A protein surface that mixes nonpolar and acidic side chains poses a problem of water: covering the nonpolar groups is favorable, but covering a carboxylate can be costly unless it gains a polar partner. The target here, a phage tail assembly protein from Pseudomonadaceae, presents such a surface, mostly on helices, to a 64-residue helical minibinder. All structures and outcomes described here are computed predictions, not experimental measurements.

Target sequence: MTEHSSKRWEGLSITGELQMGVYYSGLRHKTFTLRVPVAGDLVAAQELHPGAPFQMIMLEVYRRQLLSLGEIPTEAITTELLLGDLTESDLAIIADADAELEKKLAPPSAATPTGDESNTPSSATATG

Starting binder sequence: SLAEYIRRLIRQHPDVADRLKVILDALIELEKDGIDTIPNRVKLGQIQKRLFHVWIEIRKAERQ

Each design is made from and compared with the parent, meaning the best design so far. The first parent is the starting binder, which cannot be placed reliably on the target.

## Design 1: A3D+Q46K

With A3D in binder helix 1 and Q46K in helix 3, predicted affinity is essentially unchanged. Both changes add charge, but the binder still lacks a dependable placement, so neither can be assigned a partner. The starting binder remains the parent.

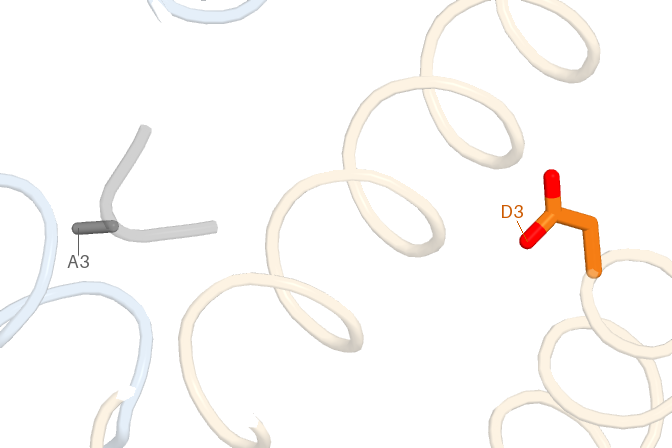
A3D with the old binder laid onto the new pose, the old side chain gray and the new orange; target residues, blue in close-ups, are too distant to appear here. Here and below, any dashes link polar atoms that lie close in one sampled model; a bond that most other predictions lack is treated as absent in the text.

## Design 2: L24N+W55N

L24N+W55N, in helices 2 and 3, leaves predicted affinity about the same. Large nonpolar side chains become small amides: binder Asn24 only grazes target Pro50 and Gly51, and binder Asn55 only grazes target Phe54. Neither change is kept.

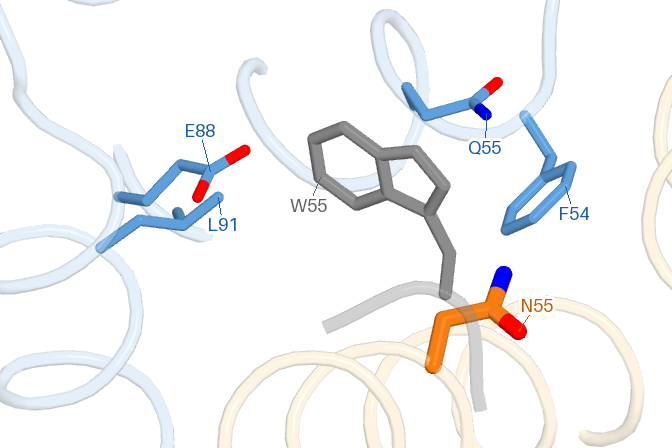
W55N beside target Phe54, Gln55, Glu88 and Leu91.

## Design 3: K49R+H53R

Predicted affinity increases greatly with K49R+H53R in helix 3, and the binder now adopts a defined pose. Its Arg49 lies against target Pro37 and Met58 and forms a salt bridge with Asp98. Its Arg53 covers target Ala95 and Ala99 and pairs with Asp98 and Glu102.

Arginine plausibly suits this boundary because its hydrocarbon stem can rest on nonpolar surface while its guanidinium group reaches carboxylates. The separate contributions are unknown, and both changes pass into the new parent.

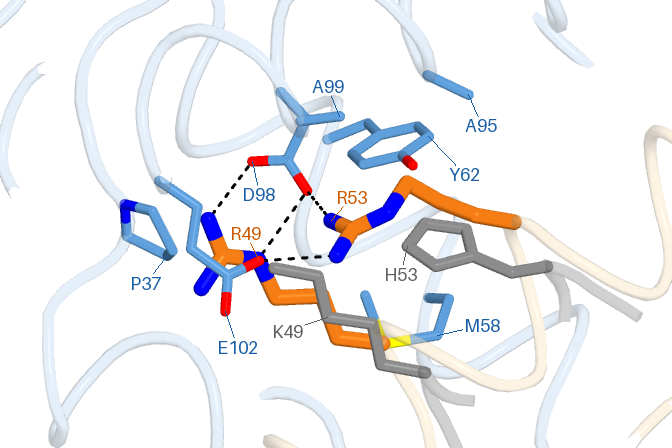
K49R+H53R with target Pro37, Met58, Ala95, Asp98, Ala99 and Glu102.

## Design 4: R49A+F52S

R49A+F52S, in helix 3, sharply decreases predicted affinity. In the parent, binder Arg49 pairs with target Asp98, while binder Phe52 sits among target Phe54, Gln55, Met58, Tyr62 and Leu91. With alanine and serine, no reliable pose remains. Losing the charge, the buried ring or both could be responsible. The parent is retained.

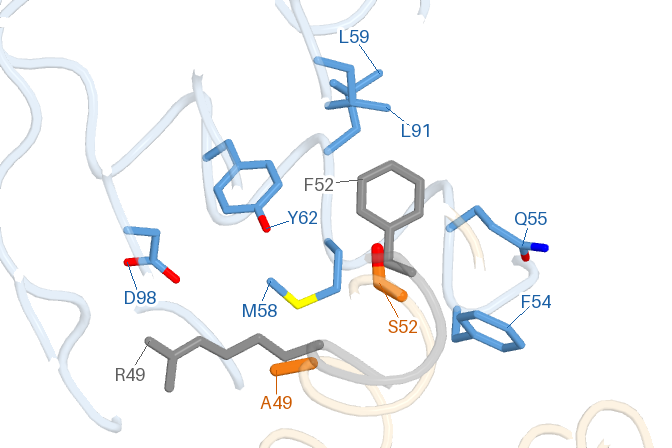
R49A+F52S with target Phe54, Gln55, Met58, Tyr62, Leu91 and Asp98.

## Design 5: R41Y+L44S

When R41Y+L44S is introduced early in helix 3, predicted affinity decreases. Binder Tyr41 keeps the arginine's hydrogen bond to the backbone of target Val43, but loses its salt bridge to Glu47 and hydrogen bonding to target Gln46. Binder position 44 makes only marginal contact before and after.

The binder also moves, taking its Leu20 off target Phe54 and bringing its Leu2 on. The lost polar contacts may matter, although this movement complicates the reading. The parent stays.

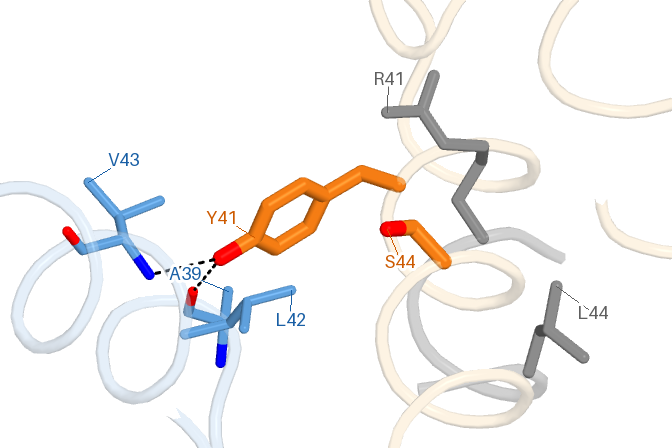
R41Y+L44S near target Ala39, Leu42 and Val43, with the old binder laid onto the new pose.

## Design 6: R50H+L51Y

Predicted affinity holds roughly steady with R50H+L51Y in helix 3. Binder His50 scarcely reaches target Glu102, with which Arg50 forms a salt bridge, and binder Tyr51 rests on target Phe54 as leucine does. That salt bridge therefore seems dispensable, unless the tyrosine compensates for it. Neither change is adopted.

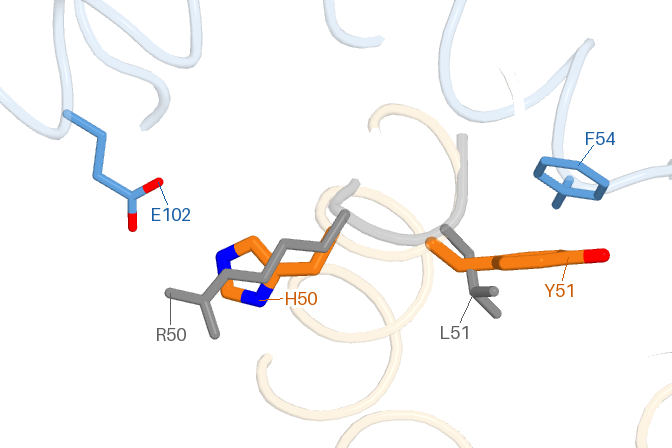
R50H+L51Y with target Phe54 and Glu102.

## Design 7: F52I+R53F

F52I+R53F, in helix 3, produces a large increase in predicted affinity. Binder Ile52 keeps contact with target Phe54, Met58 and Tyr62, but not Gln55 or Leu91. Binder Phe53 gives up the arginine's salt bridges and lies against target Asp98 and Ala99. Nearby, binder Arg49 gains a hydrogen bond to the backbone of target Asp98, and binder Tyr5 reaches target Phe54.

A ring may cover this surface at a lower desolvation cost than arginine, but the contacts do not clearly explain so large a gain or assign it to one change. This design becomes the parent.

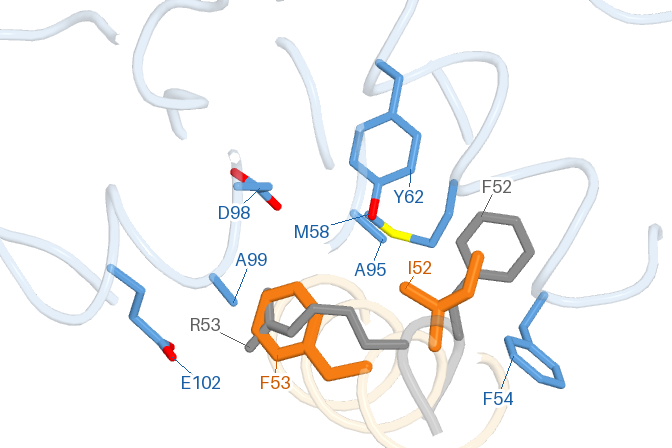
F52I+R53F with target Phe54, Met58, Tyr62, Asp98, Ala99 and Glu102.

## Design 8: R41E+Q48N

With R41E+Q48N in helix 3, predicted affinity decreases steeply. Binder Glu41 still touches target Val43, but puts a negative charge where arginine pairs with target Glu47. Binder Gln48 spans target Phe54, Ile57 and Met58, whereas the shorter Asn48 reaches only Met58. Charge mismatch and reduced reach are both plausible causes, and the parent stands.

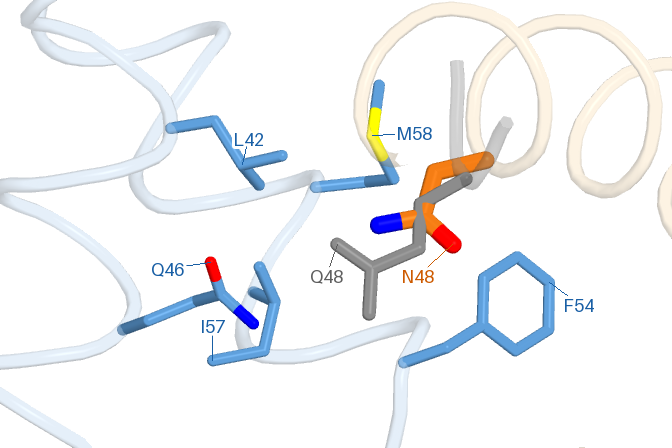
Q48N with target Leu42, Gln46, Phe54, Ile57 and Met58.

## Design 9: V42L+I56F

A large decrease in predicted affinity follows V42L+I56F in helix 3. Both side chains touch more of the target: binder Leu42 adds target Val43 to Ala39, and binder Phe56 adds target Ala95 to Leu91 and Ala92. However, binder Arg49 loses its hydrogen bond to the backbone of target Asp98, and binder Lys60 its salt bridge to target Asp96. The extra bulk may keep the helix from seating closely. Both changes are dropped.

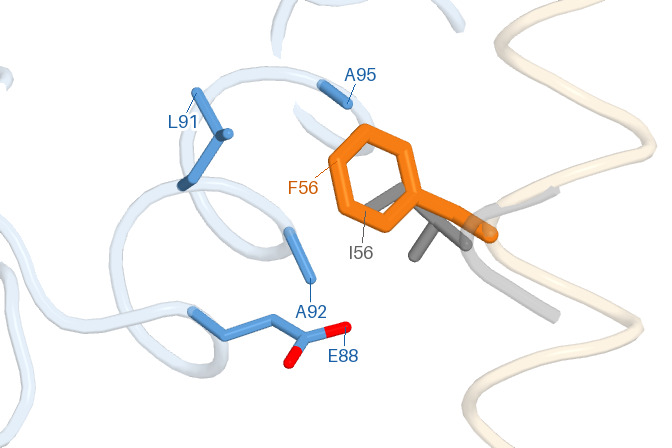
I56F with target Glu88, Leu91, Ala92 and Ala95.

## Design 10: F53I+W55L

Predicted affinity decreases strongly with F53I+W55L in helix 3. The parent's Phe53 covers target Asp98 and Ala99, and its Trp55 covers target Phe54 and Gln55. With smaller aliphatic replacements, the binder's placement becomes uncertain. Hydrophobicity alone appears insufficient at one or both positions, and the parent is kept.

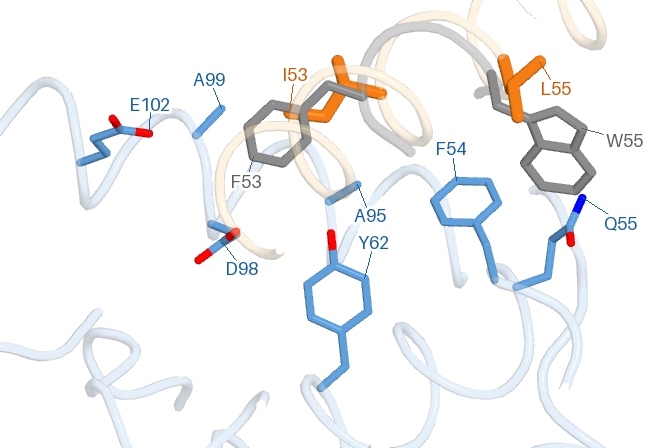
F53I+W55L with target Phe54, Gln55, Asp98 and Ala99.

## Design 11: W55T+R63N

W55T+R63N, in the later part of helix 3, greatly decreases predicted affinity. Neither new side chain holds a consistent contact. The binder repositions, bringing its Ala17 and Leu20 onto target Phe54 and separating its Ile52 from target Tyr62. Because the parent's Arg63 only brushes target Glu88 and Ser89, loss of the tryptophan ring from target Phe54 and Gln55 is the likelier cause, though it is not tested alone. The parent is unchanged.

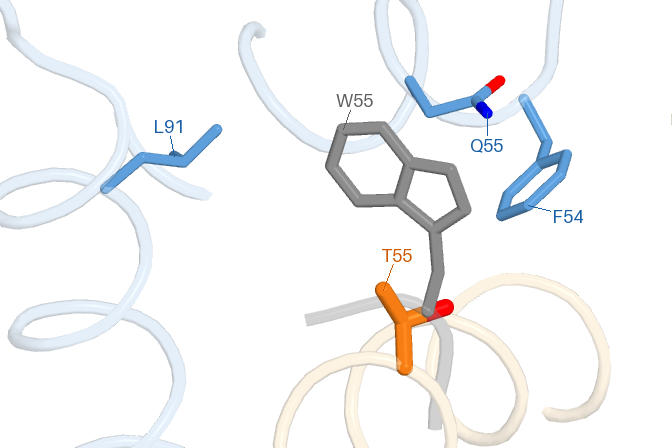
W55T with target Phe54, Gln55 and Leu91.

## Design 12: Q48Y+I52F

With Q48Y+I52F in helix 3, predicted affinity increases. Binder Tyr48 meets the same target residues as glutamine, Phe54, Ile57 and Met58, but offers them an aromatic face. The restored binder Phe52 extends beyond isoleucine's contacts to target Gln55, Leu91 and Ala95.

Fuller coverage of this nonpolar patch probably explains the gain, which hints that design 7 improves despite its isoleucine. Both changes are carried forward in the new parent.

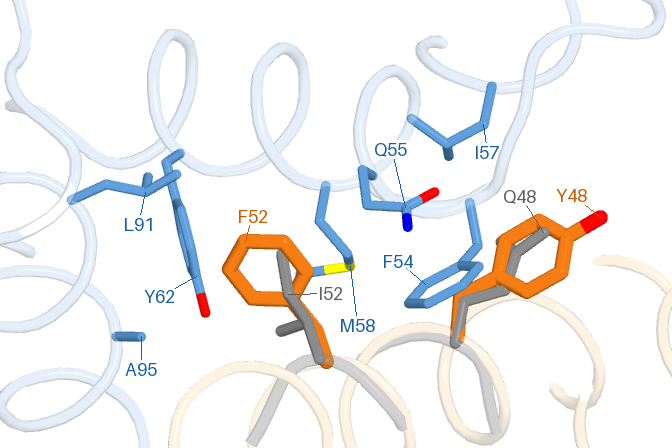
Q48Y+I52F with target Phe54, Gln55, Ile57, Met58, Tyr62, Leu91 and Ala95.

## Design 13: I38E+Y48H

I38E+Y48H, in helix 3, brings a large decrease in predicted affinity, and the pose is no longer well defined. The parent's Ile38 only skims target Val43, whereas its Tyr48 rests on target Phe54, Ile57 and Met58. The smaller, more polar histidine may suit that patch poorly, although the added negative charge could also contribute. Neither change is retained.

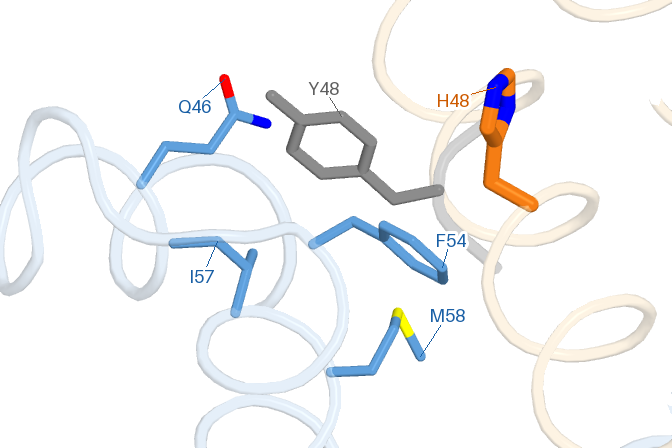
Y48H near target Gln46, Phe54, Ile57 and Met58, with the variant laid onto the earlier design's pose.

## Design 14: R50Y+F52L

Predicted affinity decreases sharply with R50Y+F52L in helix 3. Binder Tyr50 forfeits the salt bridge to target Glu102 for a glancing contact with Glu117. Binder Leu52 keeps target Phe54, Met58 and Tyr62 but loses Gln55, Leu91 and Ala95, and the pose moves. Since design 6 tolerates losing the same salt bridge, thinner packing at position 52 is the more likely explanation. The parent stays.

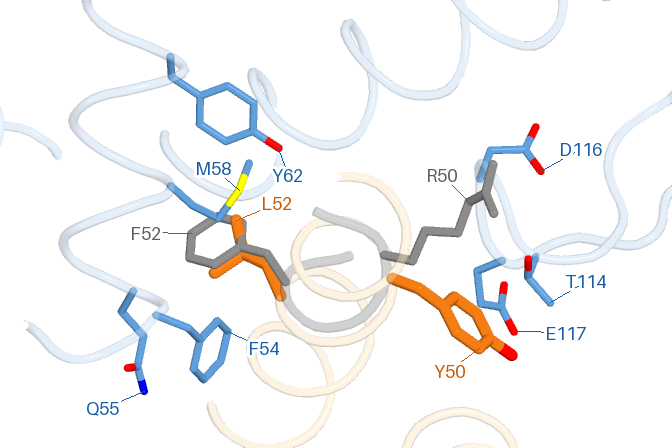
R50Y+F52L with target Phe54, Gln55, Met58, Tyr62 and Glu117.

## Design 15: L51W+F52Q

For L51W+F52Q in helix 3, the decrease in predicted affinity is large. Binder Trp51 touches target Phe54 as leucine does, but binder Gln52 retains only Phe54 among the phenylalanine's partners. Binder Tyr5 also leaves that target ring. A polar amide probably fills the nonpolar pocket poorly, though tryptophan may carry its own cost. The design is set aside.

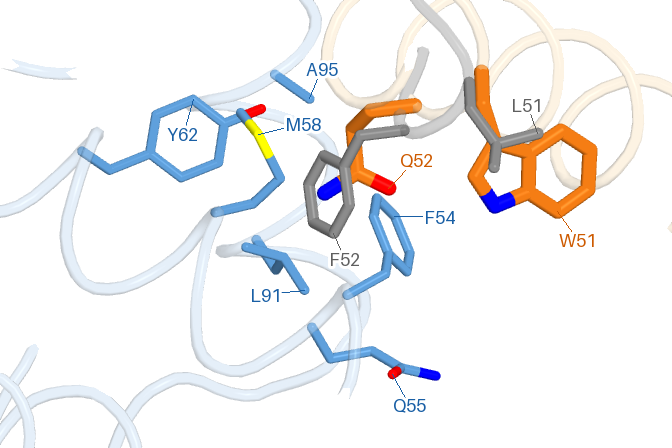
L51W+F52Q with target Phe54, Gln55, Met58, Tyr62, Leu91 and Ala95.

## Design 16: L51V+F53K

L51V+F53K, in helix 3, decreases predicted affinity. Binder Val51 still contacts target Phe54. Binder Lys53 stays against target Asp98 and Ala99 and adds salt bridges to Asp98 and Glu102. Meanwhile, target Glu102 loses its packing with binder Arg49 and its salt bridge with binder Arg50. Lysine may thus compete for carboxylates that already have partners, while valine offers less surface than leucine. The parent is retained.

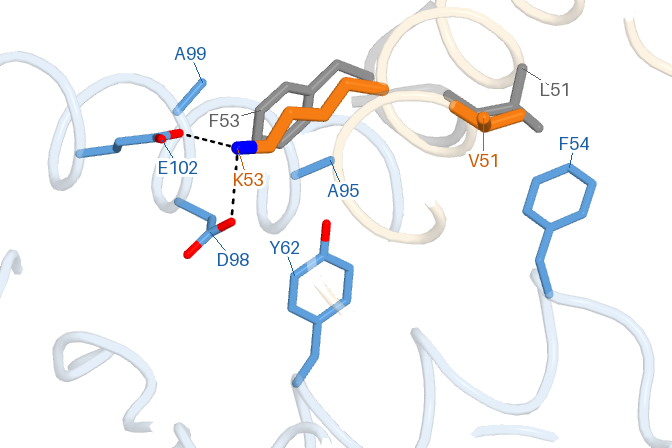
L51V+F53K with target Phe54, Asp98, Ala99 and Glu102.

## Design 17: V42Y+L51W

With V42Y+L51W in helix 3, predicted affinity decreases greatly. Binder Tyr42 keeps target Ala39 and adds Leu42, while binder Trp51 stays on target Phe54. As in design 15, binder Tyr5 loses contact with that ring, suggesting that tryptophan displaces it. Bulk at position 42 may also interfere, but the contacts account only partly for the loss. Neither change is kept.

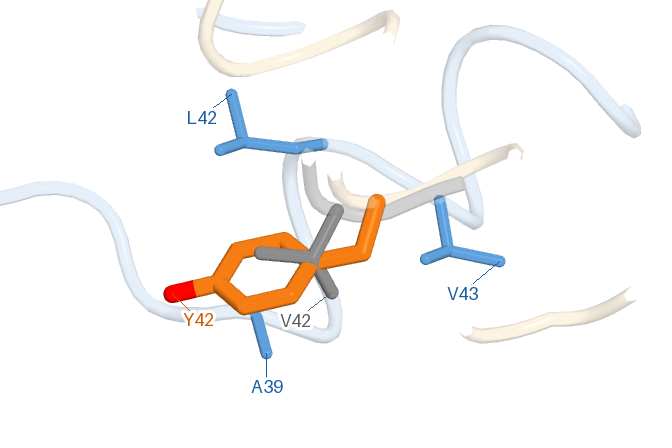
V42Y with target Ala39, Leu42 and Val43.

## The final binder

Design 12 is the best overall, with a confidently modelled interface and a predicted affinity far above that of the start. Its net changes are Q48Y+K49R+H53F, since position 52 returns to phenylalanine.

Final binder sequence: SLAEYIRRLIRQHPDVADRLKVILDALIELEKDGIDTIPNRVKLGQIYRRLFFVWIEIRKAERQ

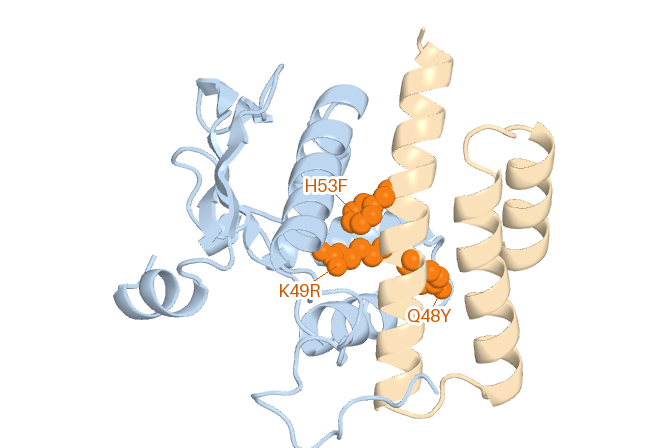
The whole final complex, with the target pale blue, the binder pale orange and the side chains that differ from the start as orange spheres.

## What the predictions favor

The predictions favor a binder whose helix 3 presents an aromatic center bordered by positive charges. Because all changes come in pairs, preferences at single positions remain inferences.

Binder Tyr48, Phe52 and Trp55 cover the patch around target Phe54 and Met58, with Phe52 reaching across to target Leu91 and Ala95. Binder Leu2, Tyr5 and Leu51 also gather around target Phe54. At the acidic edge, the favored pairing is binder Arg49, which bridges to target Asp98 and Glu102, with binder Phe53 over target Ala99. Binder Arg41 holds the early part of the helix near target Val43 and Gln46. At the far end, binder Arg59 and Arg63 pair with target Glu88, and binder Lys60 with target Asp96, although the value of these bridges is not established. Binder Arg50 appears more replaceable.

The predictions disfavor smaller or more polar replacements for the central aromatic residues, removal of arginine at binder positions 41 and 49, added bulk at 42 and 56, and tryptophan at 51. Extra contacts or salt bridges do not by themselves increase predicted affinity, particularly when neighboring side chains lose theirs.